The target was a helix-turn-helix domain-containing protein from Stenotrophomonas.

Target sequence: MLTEFGKALRKLRIDFSLTLGGLGELLGVSAAFLSAVETGRKPVPSNLLAKLQSQLPIGQETLRSLEVAAAKQMNEVVVGLGSQRNDRARELAVAFARRFDTMDAEEVEKMFAQLDKLK

Starting antibody Fv, with VH and VL each numbered sequentially: VH: EVQLVQSGAEVKKPGSSVKVSCKASGGSLRRSAISWVRQAPGQGLEWMGGILPIHDITNYAQKFQGRVTITADESTSTAYMELSSLRSEDTAVYYCARLYLGSSPTYHLFFSWGQGTLVTVSS VL: NFMLTQPHSVSESPGKTVTISCTRSSGSIGSRDVYWYQQRPGSAPTTVIYRDNERPSGVPDRFSGSIDSSSNSASLTISGLKTEDEADYYCQSHEIGPFNMVFGGGTKLTVL

Folding the sequences together gives this model.
């Protein structure tokens, strides 16, 4: 019943001798919420891995594997516009975000093909 | 920044116990992982055990299981390590080390060390 | 259980660069953060590197840390070596399973 991220998170908390409630207190979330994340009933919050890294000495390889697993279970991805100076690129990010939730499978595959060409 | 101040040196007889204190000045123990590490003369660092008071979690190295007791008193910001059935091989400097699990830019995930407490066990 | 293996001693001249290795016996070196401690005679250890390559405030930037996955090791590098750098250096990581710490055996650095 555990997602890929859920299995990784459970292993991590066992390795640090933390209960679900104990990890929840460190992360500022309830045990029930973490249980729902582990089982895939809730998405992985966008800030959860940053909090894990600040609270536990998990190592970079462990963090990277958690990031890969978490991506399959996130509701959102944040694209920082920071020092992007190209106004058309900023427009593209906004337009893409607006259109994303209505893309069908064919449109998604076309976007992947376009991204592959940019390599 | 938090400083860790340990109790003074002790001379003990074999078979007795010692209890070393570690006070966190200017900070709280609740979100601290406190580790106890000893160093015999001319030897390296040896982890003995630790405590995470926020969840009453205690871990002991297998070598010391049954002889060591680690506790914390959050009201005084003081951790304690008690080692029983002392032997001459327990002569060492005993350190506490603190890893703060708070979310502050200036208190990153690294250990701060107490000054050490020399415990001499002699017959 | 895993071990962290360090050379027993290293030496180098003032102004030169020294690297102290810390090799993990089993499991990946990158699965947990690596710490480095400096200990001068008669003094408590102090942290010089945390989270593999980060320096606490007040530690000179000539101290640096790194991870090498291919050799399963961490390294402490001290450039511009000074006589005050003469000390014992320990690496430390965390064991998988119960929450506990694993120390390397320590390296005595001599500045000639």
């Amino acid at each position: 019943m555990l997602t890929e991220f859920g299995k990784a998170l459970r292993k991590l908390r066992i390795d640090f001798s933390l209960t679900l409630g104990g990890l929840g207190e460190l992360l500022g979330v309830s045990a029930a919420f973490l249980s729902a994340v582990e089982t895939g009933r809730k998405p992985v919050p966008s800030n959860l891995l940053a909090k894990l890294q600040s609270q536990l000495p998990i190592g970079q390889e462990t963090l990277r594997s958690l990031e890969v697993a978490a991506a399959k279970q996130m509701n959102e991805v944040v694209v920082g516009l920071g020092s992007q100076r190209n106004d058309r690129a900023r427009e593209l990010a906004v337009a893409f975000a607006r259109r994303f939730d209505t893309m069908d499978a064919e449109e998604v595959e076309k976007m992947f093909a376009q991204l592959d060409k940019l390599k | 920044e938090v400083q860790l101040v340990q109790s003074g040196a002790e001379v003990k007889k074999p078979g007795s116990s010692v209890k070393v204190s570690c006070k966190a000045s200017g900070g709280s123990l609740r979100r601290s992982a406190i580790s106890w590490v000893r160093q015999a003369p001319g030897q390296g660092l040896e982890w003995m055990g630790g405590i995470l008071p926020i969840h009453d979690i205690t871990n002991y190295a297998q070598k010391f299981q049954g002889r060591v007791t680690i506790t914390a008193d959050e009201s005084t910001s003081t951790a304690y390590m008690e080692l029983s059935s002392l032997r001459s091989e327990d002569t060492a400097v005993y350190y506490c080390a603190r890893l703060y699990l708070g979310s502050s830019p200036t208190y990153h995930l690294f250990f701060s060390w107490g000054q050490g407490t020399l415990v001499t066990v002699s017959s | 259980n895993f071990m962290l293996t360090q050379p027993h001693s290293v030496s180098e001249s003032p102004g030169k660069t020294v690297t102290i290795s810390c090799t993990r016996s089993s499991g990946s070196i990158g699965s947990r953060d690596v710490y480095w401690y400096q200990q001068r005679p008669g003094s408590a250890p102090t942290t010089v590197i945390y989270r593999d390559n980060e320096r606490p405030s007040g530690v000179p930037d000539r101290f640096s840390g790194s991870i090498d996955s291919s050799s399963n090791s961490a390294s402490l590098t001290i450039s511009g070596l000074k006589t005050e750098d003469e000390a014992d250096y320990y690496c430390q990581s965390h064991e998988i399973g119960p929450f506990n710490m694993v120390f390397g055996g320590g390296t005595k650095l001599t500045v000639l």

All structures and binding effects described here were computed predictions, and none was measured.

## Design 1

Incorporating VH L101->M, VH L109->Y and VL R32->Y was predicted to reduce affinity. In the parent sequence, VH L101 rested on target L26, and VH L109 on target Q55, L56 and P57. VL R32 formed a salt bridge with target D15 and lay against F16. The variant could not be placed reliably, so disturbed leucine packing was only one possible cause.

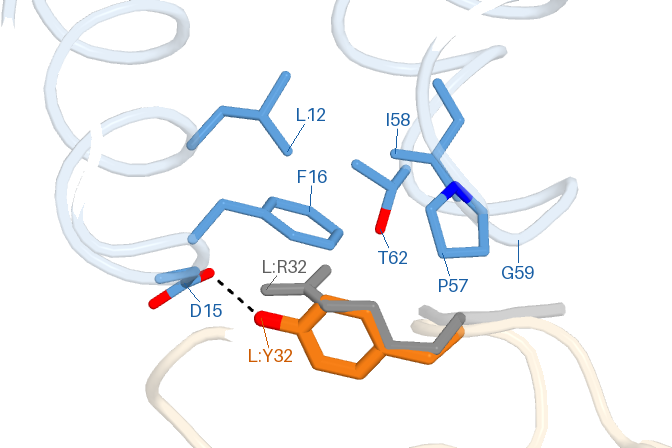
VL R32->Y near target D15 and F16, with the old side chain in gray, the new one in orange and target residues in blue. Each close-up shows one of several predicted models, with close polar atoms joined by dashes; the text counts only contacts that most of the models share.

## Design 2

Swapping in VH I54->D, VH G102->L and VL G30->D left a weaker predicted binder. VH I54 had leaned on target E25, VH G102 had grazed target Q55, and VL G30 had hydrogen-bonded backbone to backbone with target Q60 and E61. No dependable pose emerged, but aspartates introduced near target glutamates may have been repelled.

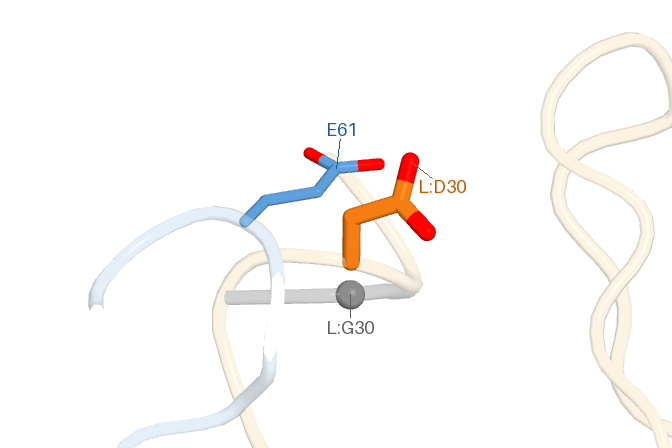
VL G30->D beside target E61, with the variant laid onto the parent's pose.

## Design 3

For the VL D33->N variant, the computed verdict was impaired binding. VL D33 had packed against target P57, shared a backbone hydrogen bond with it, and bonded to the backbone of target G59. Asparagine is similar in shape but neutral, and it trades an acceptor oxygen for a donor group. That may have mattered in this setting, although the new contacts were uncertain.

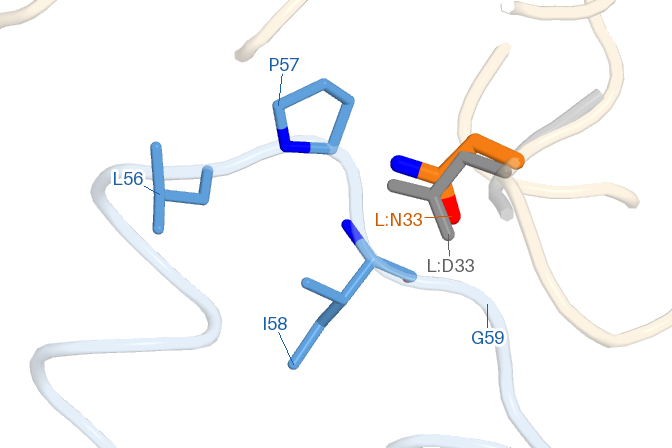
VL D33->N beside target L56, P57, I58 and G59.

## Design 4

VH I54->H and VH L101->Y, applied together, yielded looser modelled binding. The original aliphatic side chains had met target E25 and L26, respectively. More polar rings may have fitted this helix less well, but without a trustworthy structure or single replacements, neither could be blamed.

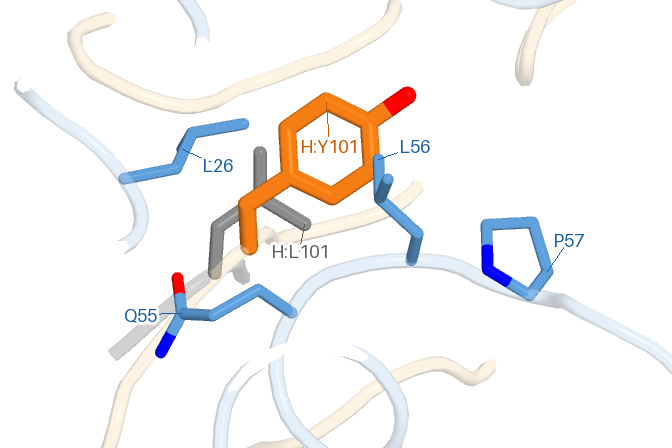
VH L101->Y near target L26, Q55, L56 and P57.

## Design 5

With VH R30->S and VH L101->F present, the predicted grip on the target held about steady, and the parent sequence was kept. VH R30 had formed a salt bridge with target E25, which serine cannot make. Either the bridge contributed little or phenylalanine compensated near target L26; the pose was too uncertain to tell.

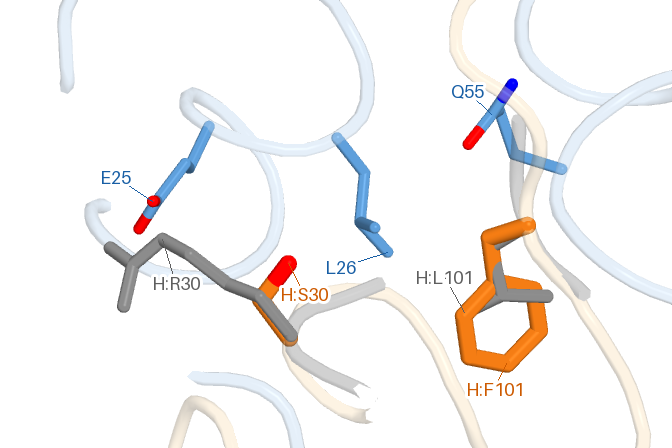
VH L101->F and VH R30->S with target E25, L26 and Q55.

## Design 6

Incorporating VL G30->L lowered the predicted affinity. The glycine had brought its backbone close enough to bond with that of target Q60 and E61. Glycine allows tight approaches and unusual backbone angles, so leucine plausibly crowded or reshaped the loop, though no reliable model showed how.

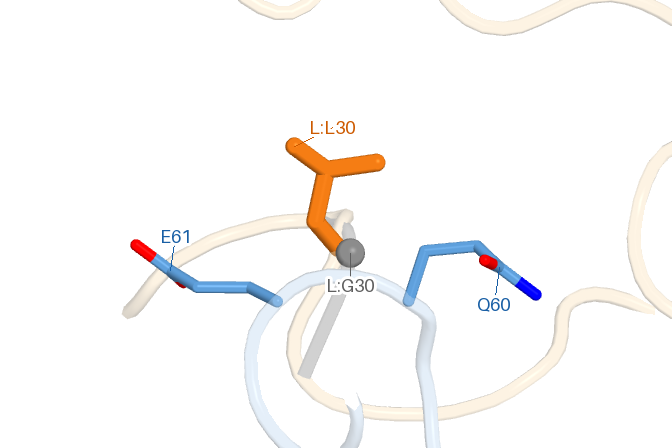
VL G30->L next to target Q60 and E61.

## Design 7

Swapping in VH I54->L, VL S31->G and VL R32->Y left an about equally good predicted binder. VH L54 still packed against target E25. VL G31 kept the backbone hydrogen bond to target T62 and added one with G59. VL Y32 exchanged the salt bridge to target D15 for a hydrogen bond and packing, while staying against F16.

Elsewhere, VL R51 gained packing on target Q53 and a bond to the L56 backbone, while VL D33 lost its bond to target G59. Gains and losses apparently balanced, and nothing was carried forward.

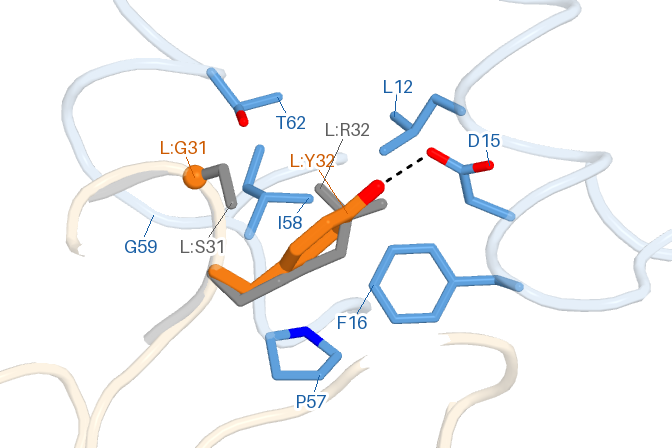
VL R32->Y and VL S31->G near target D15, F16, G59 and T62.

## Design 8

The computed verdict on VH R31->N was roughly equivalent binding, so the parent sequence stayed. The arginine had only brushed target E25, L26 and Q55. The asparagine's position was unclear, but there was probably little interaction to lose.

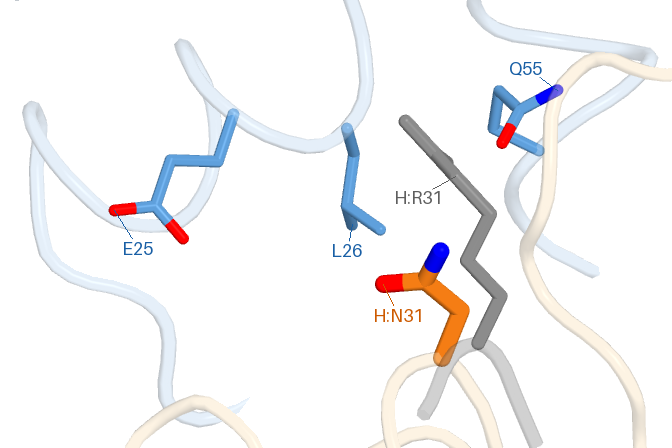
VH R31->N near target E25, L26 and Q55.

## Design 9

VL P98->L, applied alone, yielded a tighter predicted binder. Proline at this CDR-L3 position had made no lasting contact, whereas leucine reached target F16, L56 and P57. These residues form a nonpolar patch, and covering it with a hydrophobic side chain likely explained the gain. This design became the parent sequence.

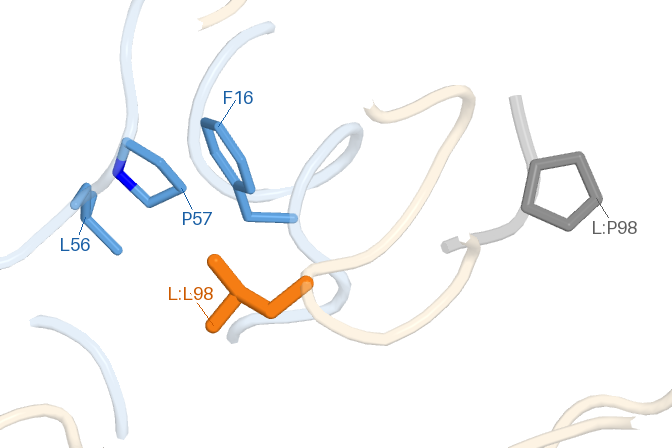
VL P98->L with target F16, L56 and P57, the old binder laid onto the new pose.

## Design 10

With VH L101->F, VH S103->N and VL D33->H present, the modelled hold on the target loosened. VH L101 had contacted target L26, VH S103 had skimmed target Q55, and VL D33 had both packing and a backbone bond with target P57. A histidine ring may have been too bulky there, but the unresolved pose left the cause open.

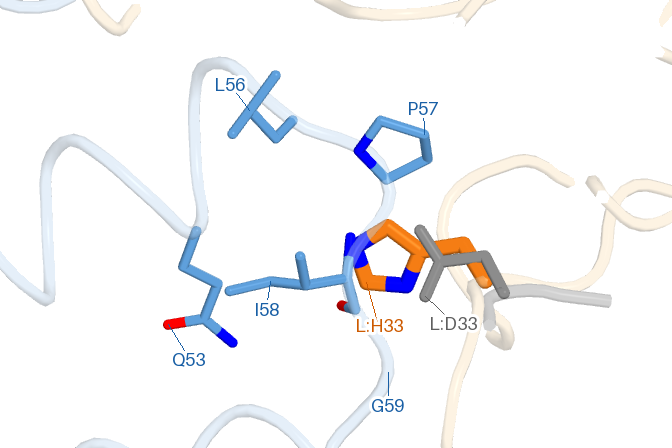
VL D33->H near target Q53 and L56 through G59.

## Design 11

Incorporating VH S103->N, VL R32->G and VL D33->S was predicted to reduce affinity. Glycine removed the side chain that had engaged target D15 and F16, and serine shortened the one against target P57. CDR-L1 may thus have lost support, although the complex could not be modelled with confidence and the VH replacement near target Q55 could also have contributed.

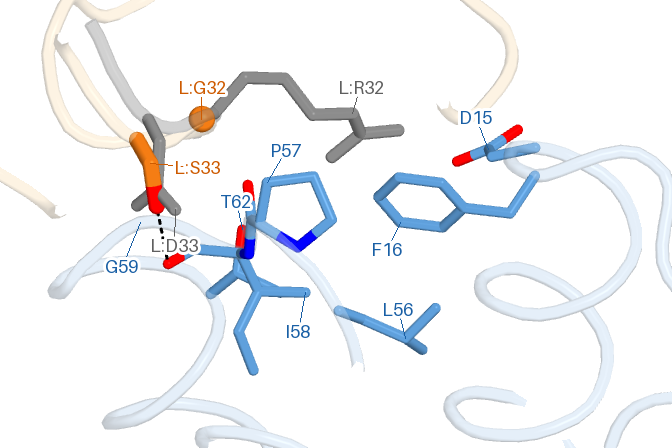
VL D33->S and VL R32->G near target D15, F16, P57 and G59.

## Design 12

Swapping in VL D33->F, VL I96->R and VL L98->P left a far weaker predicted binder. Restoring proline removed the leucine that had covered target F16, L56 and P57, presumably undoing its benefit. Larger side chains also replaced VL D33 at target P57 and VL I96 at target D15. With no credible pose, their share of the loss was unknown.

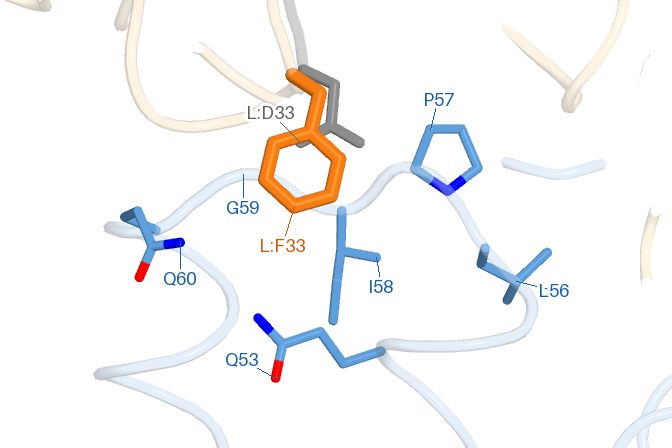
VL D33->F near target Q53 and L56 through Q60.

## Design 13

For VH L52->F, VH L101->F and VL R32->E together, the computed verdict was severely impaired binding. VH L52 had lightly touched target F16, S17 and L18, and VH L101 had sat on target L26. Reversing the charge of VL R32 could have turned its salt bridge with target D15 into repulsion. This remained an inference, since the replacements came together and the new geometry was doubtful.

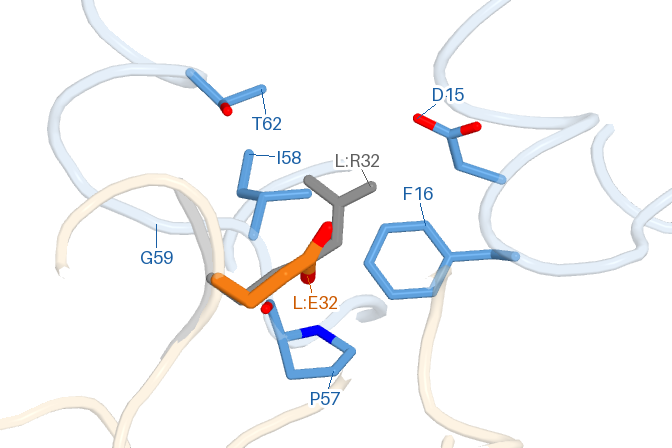
VL R32->E near target D15 and F16, with the variant laid onto the parent's pose.

## Design 14

VH H55->E, VH I57->R and VL R32->N, applied together, yielded a far tighter predicted binder, which became the parent sequence. VH H55 had packed against target L18, T19 and G22. Glutamate kept the L18 and T19 packing and added hydrogen bonds to the T19 side chain and the backbone of T19 and G22. A carboxylate suits the exposed backbone NH groups at the start of a helix, making this a plausible source of the gain, though it was not tested alone.

VH R57 lay against target S17, as isoleucine had. VL N32 gave up the salt bridge to target D15 and only grazed F16, P57 and G59. The backbone bond from VH G102 to target Q55 and the packing of VL H94 on target P57 also disappeared.

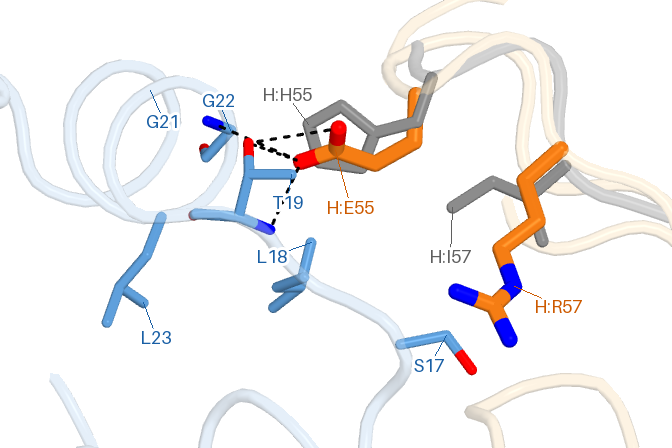
VH H55->E and VH I57->R with target S17, L18, T19 and G22.

## Design 15

With VH H108->D and VL D33->N present, the predicted hold tightened, and both were kept. In this parent sequence, VL D33 only packed against target P57. Asparagine retained that contact and added a hydrogen bond to the target I58 backbone. VH position 108 made no steady contact before or after. VL I96 gained packing on target D15, while backbone bonds were lost from VL S31 to target G59 and T62 and from VL G97 to target D15.

VL D33->N alone had fared worse in design 3, where the aspartate still had hydrogen bonds to lose. Either the altered surroundings or VH D108 could have made the difference.

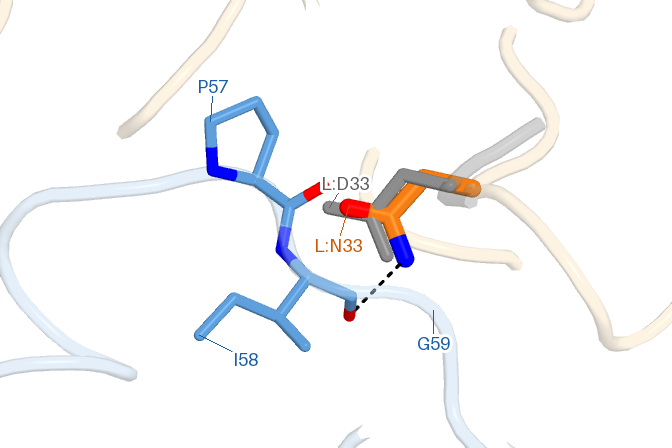
VL D33->N beside target P57, I58 and G59.

## The resulting sequence

Design 15 was the best overall, with far better predicted binding than the start and a confidently modelled interface. It carried VH H55->E, I57->R and H108->D, and VL R32->N, D33->N and P98->L.

Final sequence: VH: EVQLVQSGAEVKKPGSSVKVSCKASGGSLRRSAISWVRQAPGQGLEWMGGILPIEDRTNYAQKFQGRVTITADESTSTAYMELSSLRSEDTAVYYCARLYLGSSPTYDLFFSWGQGTLVTVSS VL: NFMLTQPHSVSESPGKTVTISCTRSSGSIGSNNVYWYQQRPGSAPTTVIYRDNERPSGVPDRFSGSIDSSSNSASLTISGLKTEDEADYYCQSHEIGLFNMVFGGGTKLTVL

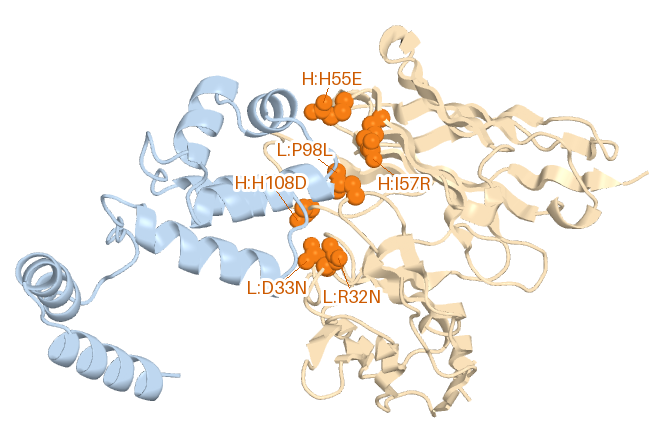
The final complex, with the target in pale blue, the binder in pale orange and side chains that differ from the start as orange spheres.

## What this target wanted from a binder

The predictions favored aliphatic cover for the target's nonpolar surface. The clearest case was VL L98 on target F16 and P57, accompanied by VH L109 on target L56 and P57, and VH I54 and L101 on target L26.

They also favored hydrogen bonds to exposed target backbone: a carboxylate at VH 55 for T19 and G22, glycine at VL 30 for Q60 and E61, and a compact polar residue at VL 33 beside P57 and I58, either aspartate or asparagine depending on context. The salt bridge from VL R32 to target D15 was dispensable in some combinations.

The predictions disfavored leucine at VL 30 and proline at VL 98. Designs with rings at VL 33 or VH 54, or with new acidic residues facing target D15, E25 or E61, also fared worse, though those warnings rested on combined replacements and uncertain poses.